The target is a bacterial protein annotated as containing a restriction system Mrr-like N-terminal domain, and the sequence used may represent only one domain. The site is mainly helical, with a small contribution from strand and loop. The binder is an antibody Fv.

Target sequence: MTRYDLPDILYKAIKDMGGQTNIIDVCKYVWEKYKTDLQHSGDLFYSWQYDIRWAATELRKSGRMKAAEISPRGIWEIV

Starting heavy and light chains: VH: QVQLQESGPGLVEPSGTLSLTCAVSGGSINSDYIFTWVRQTPGTGLEWIGEIDDSGETIYNPSLKSRVTISVDKSKNQFSLKLSSVIAADTAAYYCARTEYRRYMKFYWGQGTLVTVSS VL: DIQMTQSPSSLSASVGDRVSITCRASQNVDIFFNWYQQKPGKAPKLLINAASRLQSGVPSRVSGSGSGTDFTLTISSLQSEDFATYYCQQTLIDTSTFGQGTKVEIK

Every structure and every effect on binding described here is computed, not measured. Numbering runs sequentially along each chain and follows no antibody scheme. Binder residues are marked heavy or light, and unmarked residues are the target's. Each candidate is made from the baseline, the best design up to that point, and compared with it.

Light Ala50Tyr, placed in the starting design, appears strongly favorable to predicted binding. The alanine in CDR-L2 has no stable contact, whereas the tyrosine packs against Tyr46 and hydrogen-bonds to its backbone. An aromatic ring tipped with a hydroxyl probably suits this spot because it can do both. The swap enters the baseline.

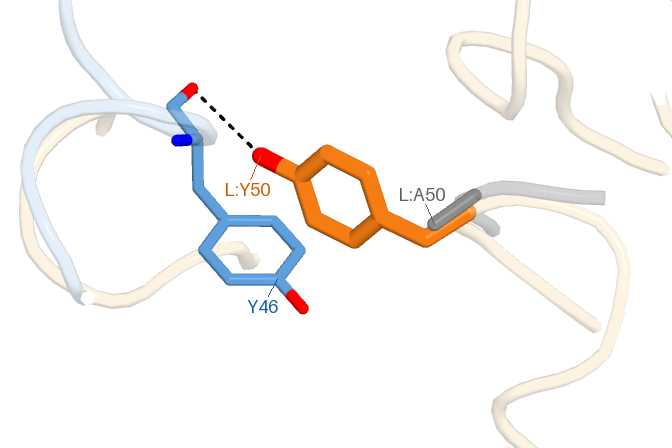
Light Ala50Tyr beside target Tyr46, with the old side chain gray, the new one orange and target residues blue. Only one of the repeated predictions is pictured each time, with dashes for its possible hydrogen bonds; the text counts only contacts that most of the models share.

The light Tyr50Trp variant is predicted to bind less tightly than the baseline. Tryptophan still lies against Tyr46 but loses the backbone hydrogen bond, suggesting that a larger ring cannot make up for a well-placed donor. Tyrosine stays.

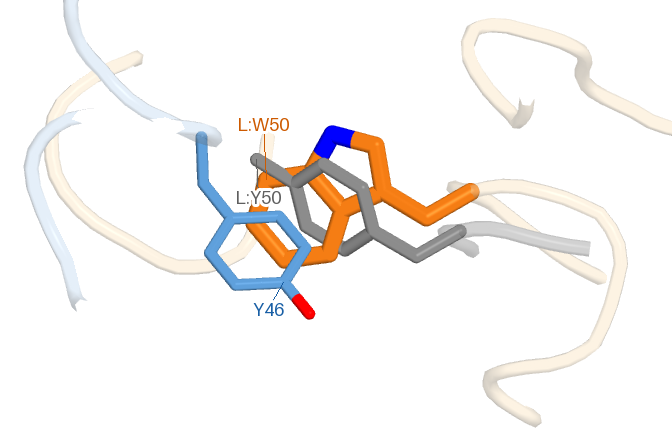
Light Tyr50Trp beside target Tyr46.

Heavy Glu57Asp raises predicted affinity. This CDR-H2 residue keeps its salt bridge to Arg60, its hydrogen bond and packing with Trp76, and its backbone hydrogen bond to Arg53, and now also rests against Ile23. The shorter acid may fit more snugly while delivering the same charge. It is carried forward.

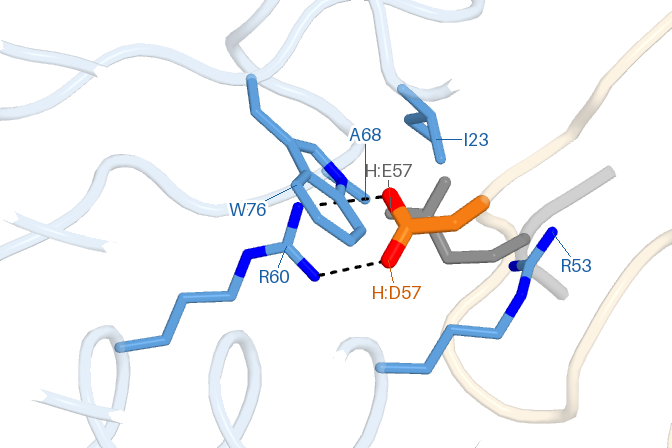
Heavy Glu57Asp among target Ile23, Arg53, Arg60 and Trp76.

Heavy Ile59Tyr seems unfavorable to modelled binding. Both side chains cover Ile23 and Ile24, but with tyrosine present, nearby heavy Asp57 loses its contact with Ile23 and its backbone bond to Arg53. The ring may be too bulky for this aliphatic patch, and it is not kept.

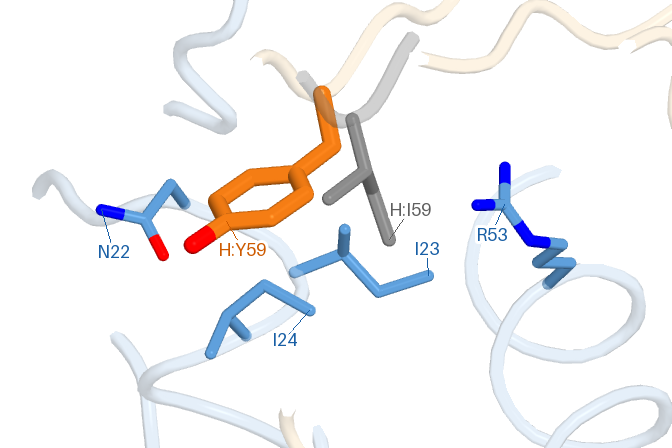
Heavy Ile59Tyr near target Ile23, Ile24 and Arg53.

The heavy Asp32Glu/Asp57Arg/Tyr60Gln variant is expected to bind more weakly than the baseline. Heavy position 32 makes no lasting contact either way. Heavy Arg57 gives up everything the aspartate held, and heavy Gln60 loses the tyrosine's packing on Arg73. The salt bridge to Arg53 from heavy Asp53 disappears, while one from light Asp94 forms. A positive charge facing Arg60 is a plausible cause, though it is not tested alone. The baseline stands.

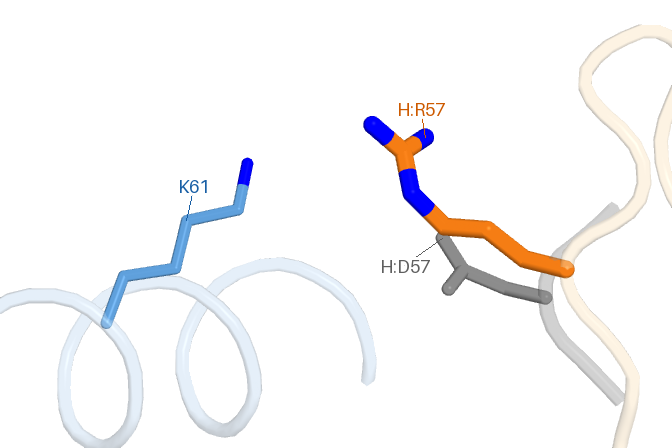
Heavy Asp57Arg near target Lys61, with the old binder laid onto the new pose.

Heavy Asp32Glu/Arg102Lys/Arg103Pro increases computed affinity. None of the replaced residues has a stable contact in the baseline, although heavy Arg102 reached the target in the starting design. In CDR-H3, heavy Lys102 now pairs with Asp51 and packs against Ser47 and Tyr50, despite lying near the like-charged Arg3. Heavy Glu32 grazes Tyr50, and heavy Pro103 grazes Tyr46. The salt bridge may help and proline may stiffen the loop, but their shares cannot be separated. All three swaps are adopted.

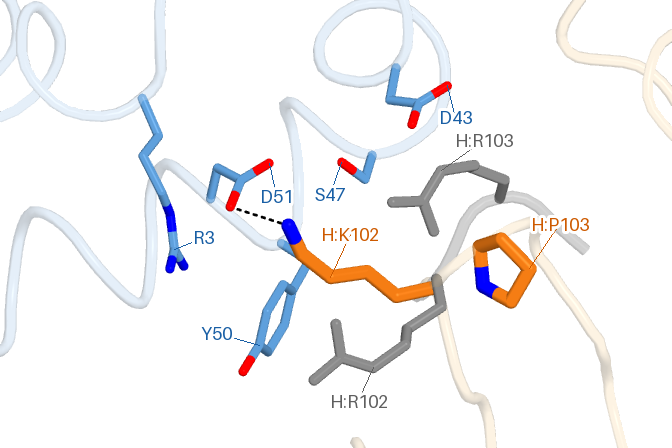
Heavy Arg102Lys/Arg103Pro near target Arg3, Asp43, Ser47, Tyr50 and Asp51.

Heavy Asp57Ser/Tyr104Leu with light Thr91Ser appears strongly unfavorable to predicted binding. Heavy Ser57 still hydrogen-bonds to Trp76 but has no charge to pair with Arg60, and heavy Leu104 loses the ring's contact with Tyr46. Light Ser91 preserves the backbone bond to Gln49, so the heavy swaps are the likelier causes. None is retained.

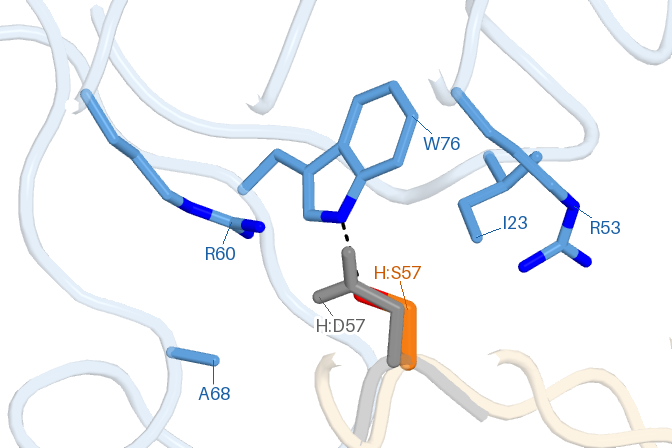
Heavy Asp57Ser among target Ile23, Arg53, Arg60 and Trp76.

The heavy Asp53His/Tyr60Ser/Tyr104Gly variant is modelled as a weaker binder than the baseline. Histidine still touches Arg53 but forms no salt bridge, and removing the tyrosine rings forfeits packing on Arg73 and Tyr46. Heavy Lys102 also parts from Asp51. Any of these losses could contribute, and the candidate is dropped.

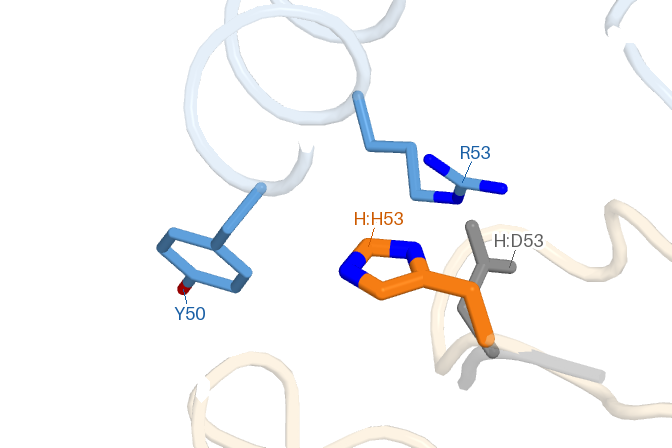
Heavy Asp53His near target Tyr50 and Arg53.

Light Ile93Phe keeps predicted affinity at about the baseline level. In CDR-L3, isoleucine touches only Lys28, while phenylalanine also reaches Cys27 and Trp31 and makes a backbone hydrogen bond to Gln49. Light Leu92 loses its own bond to Gln49, which may offset the gain. The baseline is unchanged.

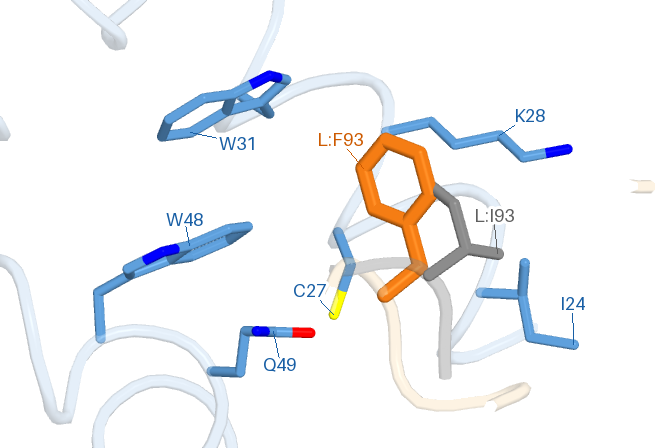
Light Ile93Phe near target Cys27, Lys28, Trp31 and Gln49.

Heavy Asp54Tyr seems inconsequential for modelled binding. Neither side chain engages this target from its place in CDR-H2, and a new contact between heavy Tyr101 and Gln49 brings no evident benefit. Aspartate remains.

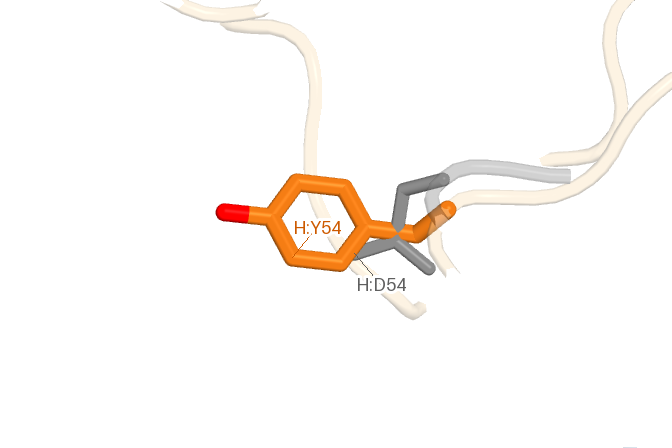
Heavy Asp54Tyr, with no target residue close enough to be drawn.

The heavy Ser55Thr variant is predicted to bind about as tightly as the baseline. Both residues only brush Thr57, Arg60 and Ala68, so the added methyl probably buries little surface. Serine remains.

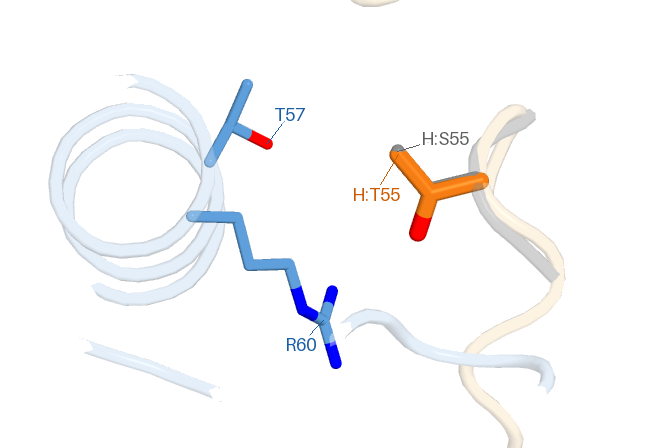
Heavy Ser55Thr near target Thr57 and Arg60.

Heavy Tyr104Leu with light Tyr50Asn/Leu92Gln lowers expected affinity. Heavy Leu104 again fails to hold Tyr46, and light Asn50 touches it without the backbone hydrogen bond. Light Gln92 only skims Trp31 and Gln49, where leucine packed and hydrogen-bonded. Heavy Lys102 also loses Ser47, Tyr50 and Asp51. New contacts elsewhere, including heavy Pro103 against Asp43, apparently do not compensate, and the swaps are discarded.

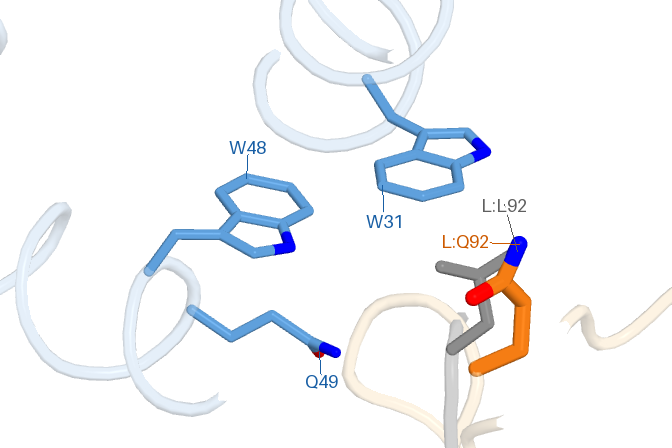
Light Leu92Gln near target Trp31, Trp48 and Gln49.

Heavy Ile34Trp/Asp53Glu with light Tyr50Leu appears highly unfavorable to computed binding. Heavy Trp34, in CDR-H1, packs on Arg53 as isoleucine did, but heavy Glu53 loses its salt bridge to that arginine, which gains one with light Asp94. Light Leu50 cannot donate a side-chain hydrogen bond to Tyr46, and heavy Tyr104 also loses its contact there. Crowding around Arg53 and a looser hold on Tyr46 may both matter. The baseline stands.

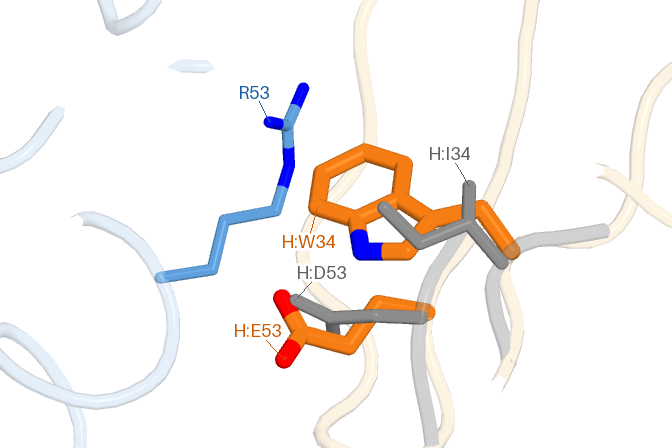
Heavy Ile34Trp/Asp53Glu beside target Arg53.

The variant with heavy Ile59Val/Phe107Ala and light Ile93Phe is predicted to bind more tightly than the baseline. Valine still covers Ile23 and Ile24, and heavy position 107 has no stable contact before or after. Light Phe93 again spreads over Cys27, Lys28 and Trp31 and takes over the Gln49 bond from light Leu92. Elsewhere, heavy Ile34 gains Tyr50, light Ile31 gains Tyr46, and light Asp94 replaces heavy Asp57 against Ile23. Because light Ile93Phe is neutral alone, the heavy swaps or the combination probably allow a better fit, though the contacts do not show how. All three are carried forward.

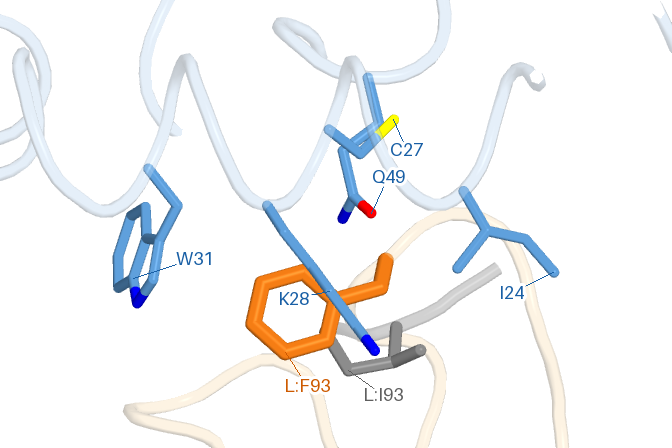
Light Ile93Phe near target Ile24, Cys27, Lys28, Trp31 and Gln49.

Light Asp30Arg/Tyr50Lys/Asp94Trp sharply reduces predicted affinity. In CDR-L1, light Arg30 loses the hydrogen bond to Gln39 and puts a positive charge near Lys35. Light Trp94 packs on Cys27 and Gln49 but gives up the aspartate's salt bridge to Arg53 and backbone bond to Gln49. Light Lys50 keeps both kinds of contact with Tyr46, while heavy Lys102 leaves Ser47 and Tyr50. Removing acids beside basic target residues is a likely cause, and the candidate is set aside.

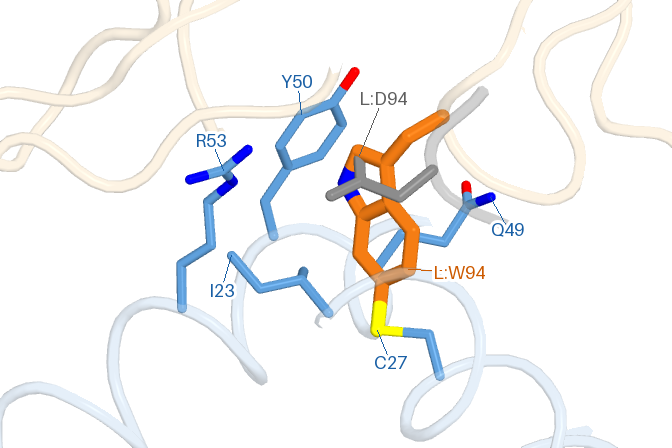
Light Asp94Trp among target Ile23, Cys27, Gln49, Tyr50 and Arg53.

Heavy Ser31Trp with light Asp30Phe/Phe93Pro seems strongly unfavorable to modelled binding. Heavy Trp31 reaches Arg3 and Trp54 but loses the backbone bond to Tyr50. Light Phe30 stays against Trp31 without bonding to Gln39. Light Pro93, which has no backbone NH, touches Cys27, Trp48 and Gln49 but loses Lys28, Trp31 and the Gln49 hydrogen bond. Heavy Lys102 also separates from Asp51. The new packing apparently cannot replace these polar contacts, and none of the swaps is kept.

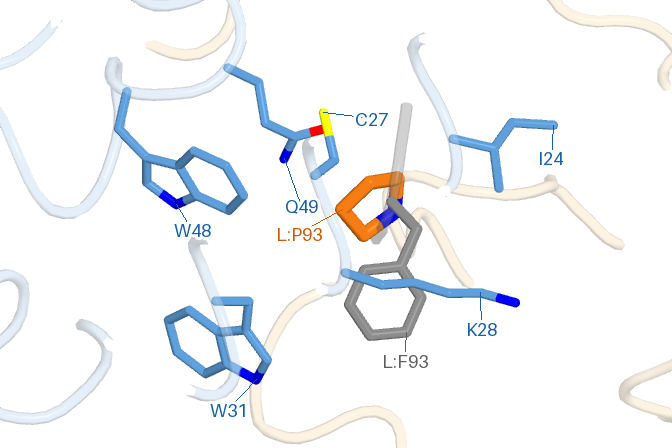
Light Phe93Pro near target Cys27, Lys28, Trp31, Trp48 and Gln49.

The best design overall carries heavy Asp32Glu/Glu57Asp/Ile59Val/Arg102Lys/Arg103Pro/Phe107Ala and light Ala50Tyr/Ile93Phe. It is predicted to bind far better than the start, with a confidently modelled interface.

Final sequences: VH: QVQLQESGPGLVEPSGTLSLTCAVSGGSINSEYIFTWVRQTPGTGLEWIGEIDDSGDTVYNPSLKSRVTISVDKSKNQFSLKLSSVIAADTAAYYCARTEYKPYMKAYWGQGTLVTVSS VL: DIQMTQSPSSLSASVGDRVSITCRASQNVDIFFNWYQQKPGKAPKLLINYASRLQSGVPSRVSGSGSGTDFTLTISSLQSEDFATYYCQQTLFDTSTFGQGTKVEIK

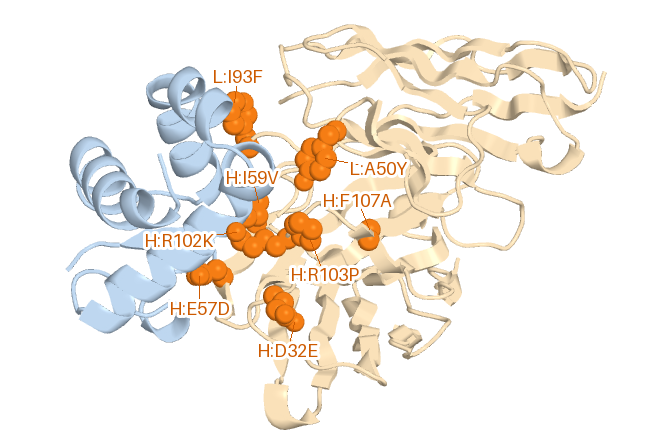
The final complex, with the target pale blue, the binder pale orange and side chains that differ from the start as orange spheres.

The predictions favor a binder that covers this target's exposed aromatics and pairs with its charges. The clearest single preference is tyrosine at light 50, packing on Tyr46 and bonding to its backbone. Aspartate is preferred over glutamate at heavy 57, facing Arg60 and Trp76, and a compact aliphatic residue suits heavy 59, over Ile23 and Ile24.

Grouped swaps give less certain support for tyrosine at heavy 104 against Tyr46, lysine at heavy 102 opposite Asp51, aspartates at heavy 53 and light 94 around Arg53, and aspartate at light 30 beside Gln39. Hydrophobic residues at light 92 and 93 cover Trp31, while the CDR-L3 backbone bonds to Gln49. Heavy 54 and 55 tolerate the swaps tried but gain nothing from them. The models argue against positive charges near Arg60 or Lys35, a bulky ring at heavy 59, and trading hydrogen bonds or salt bridges for larger nonpolar side chains.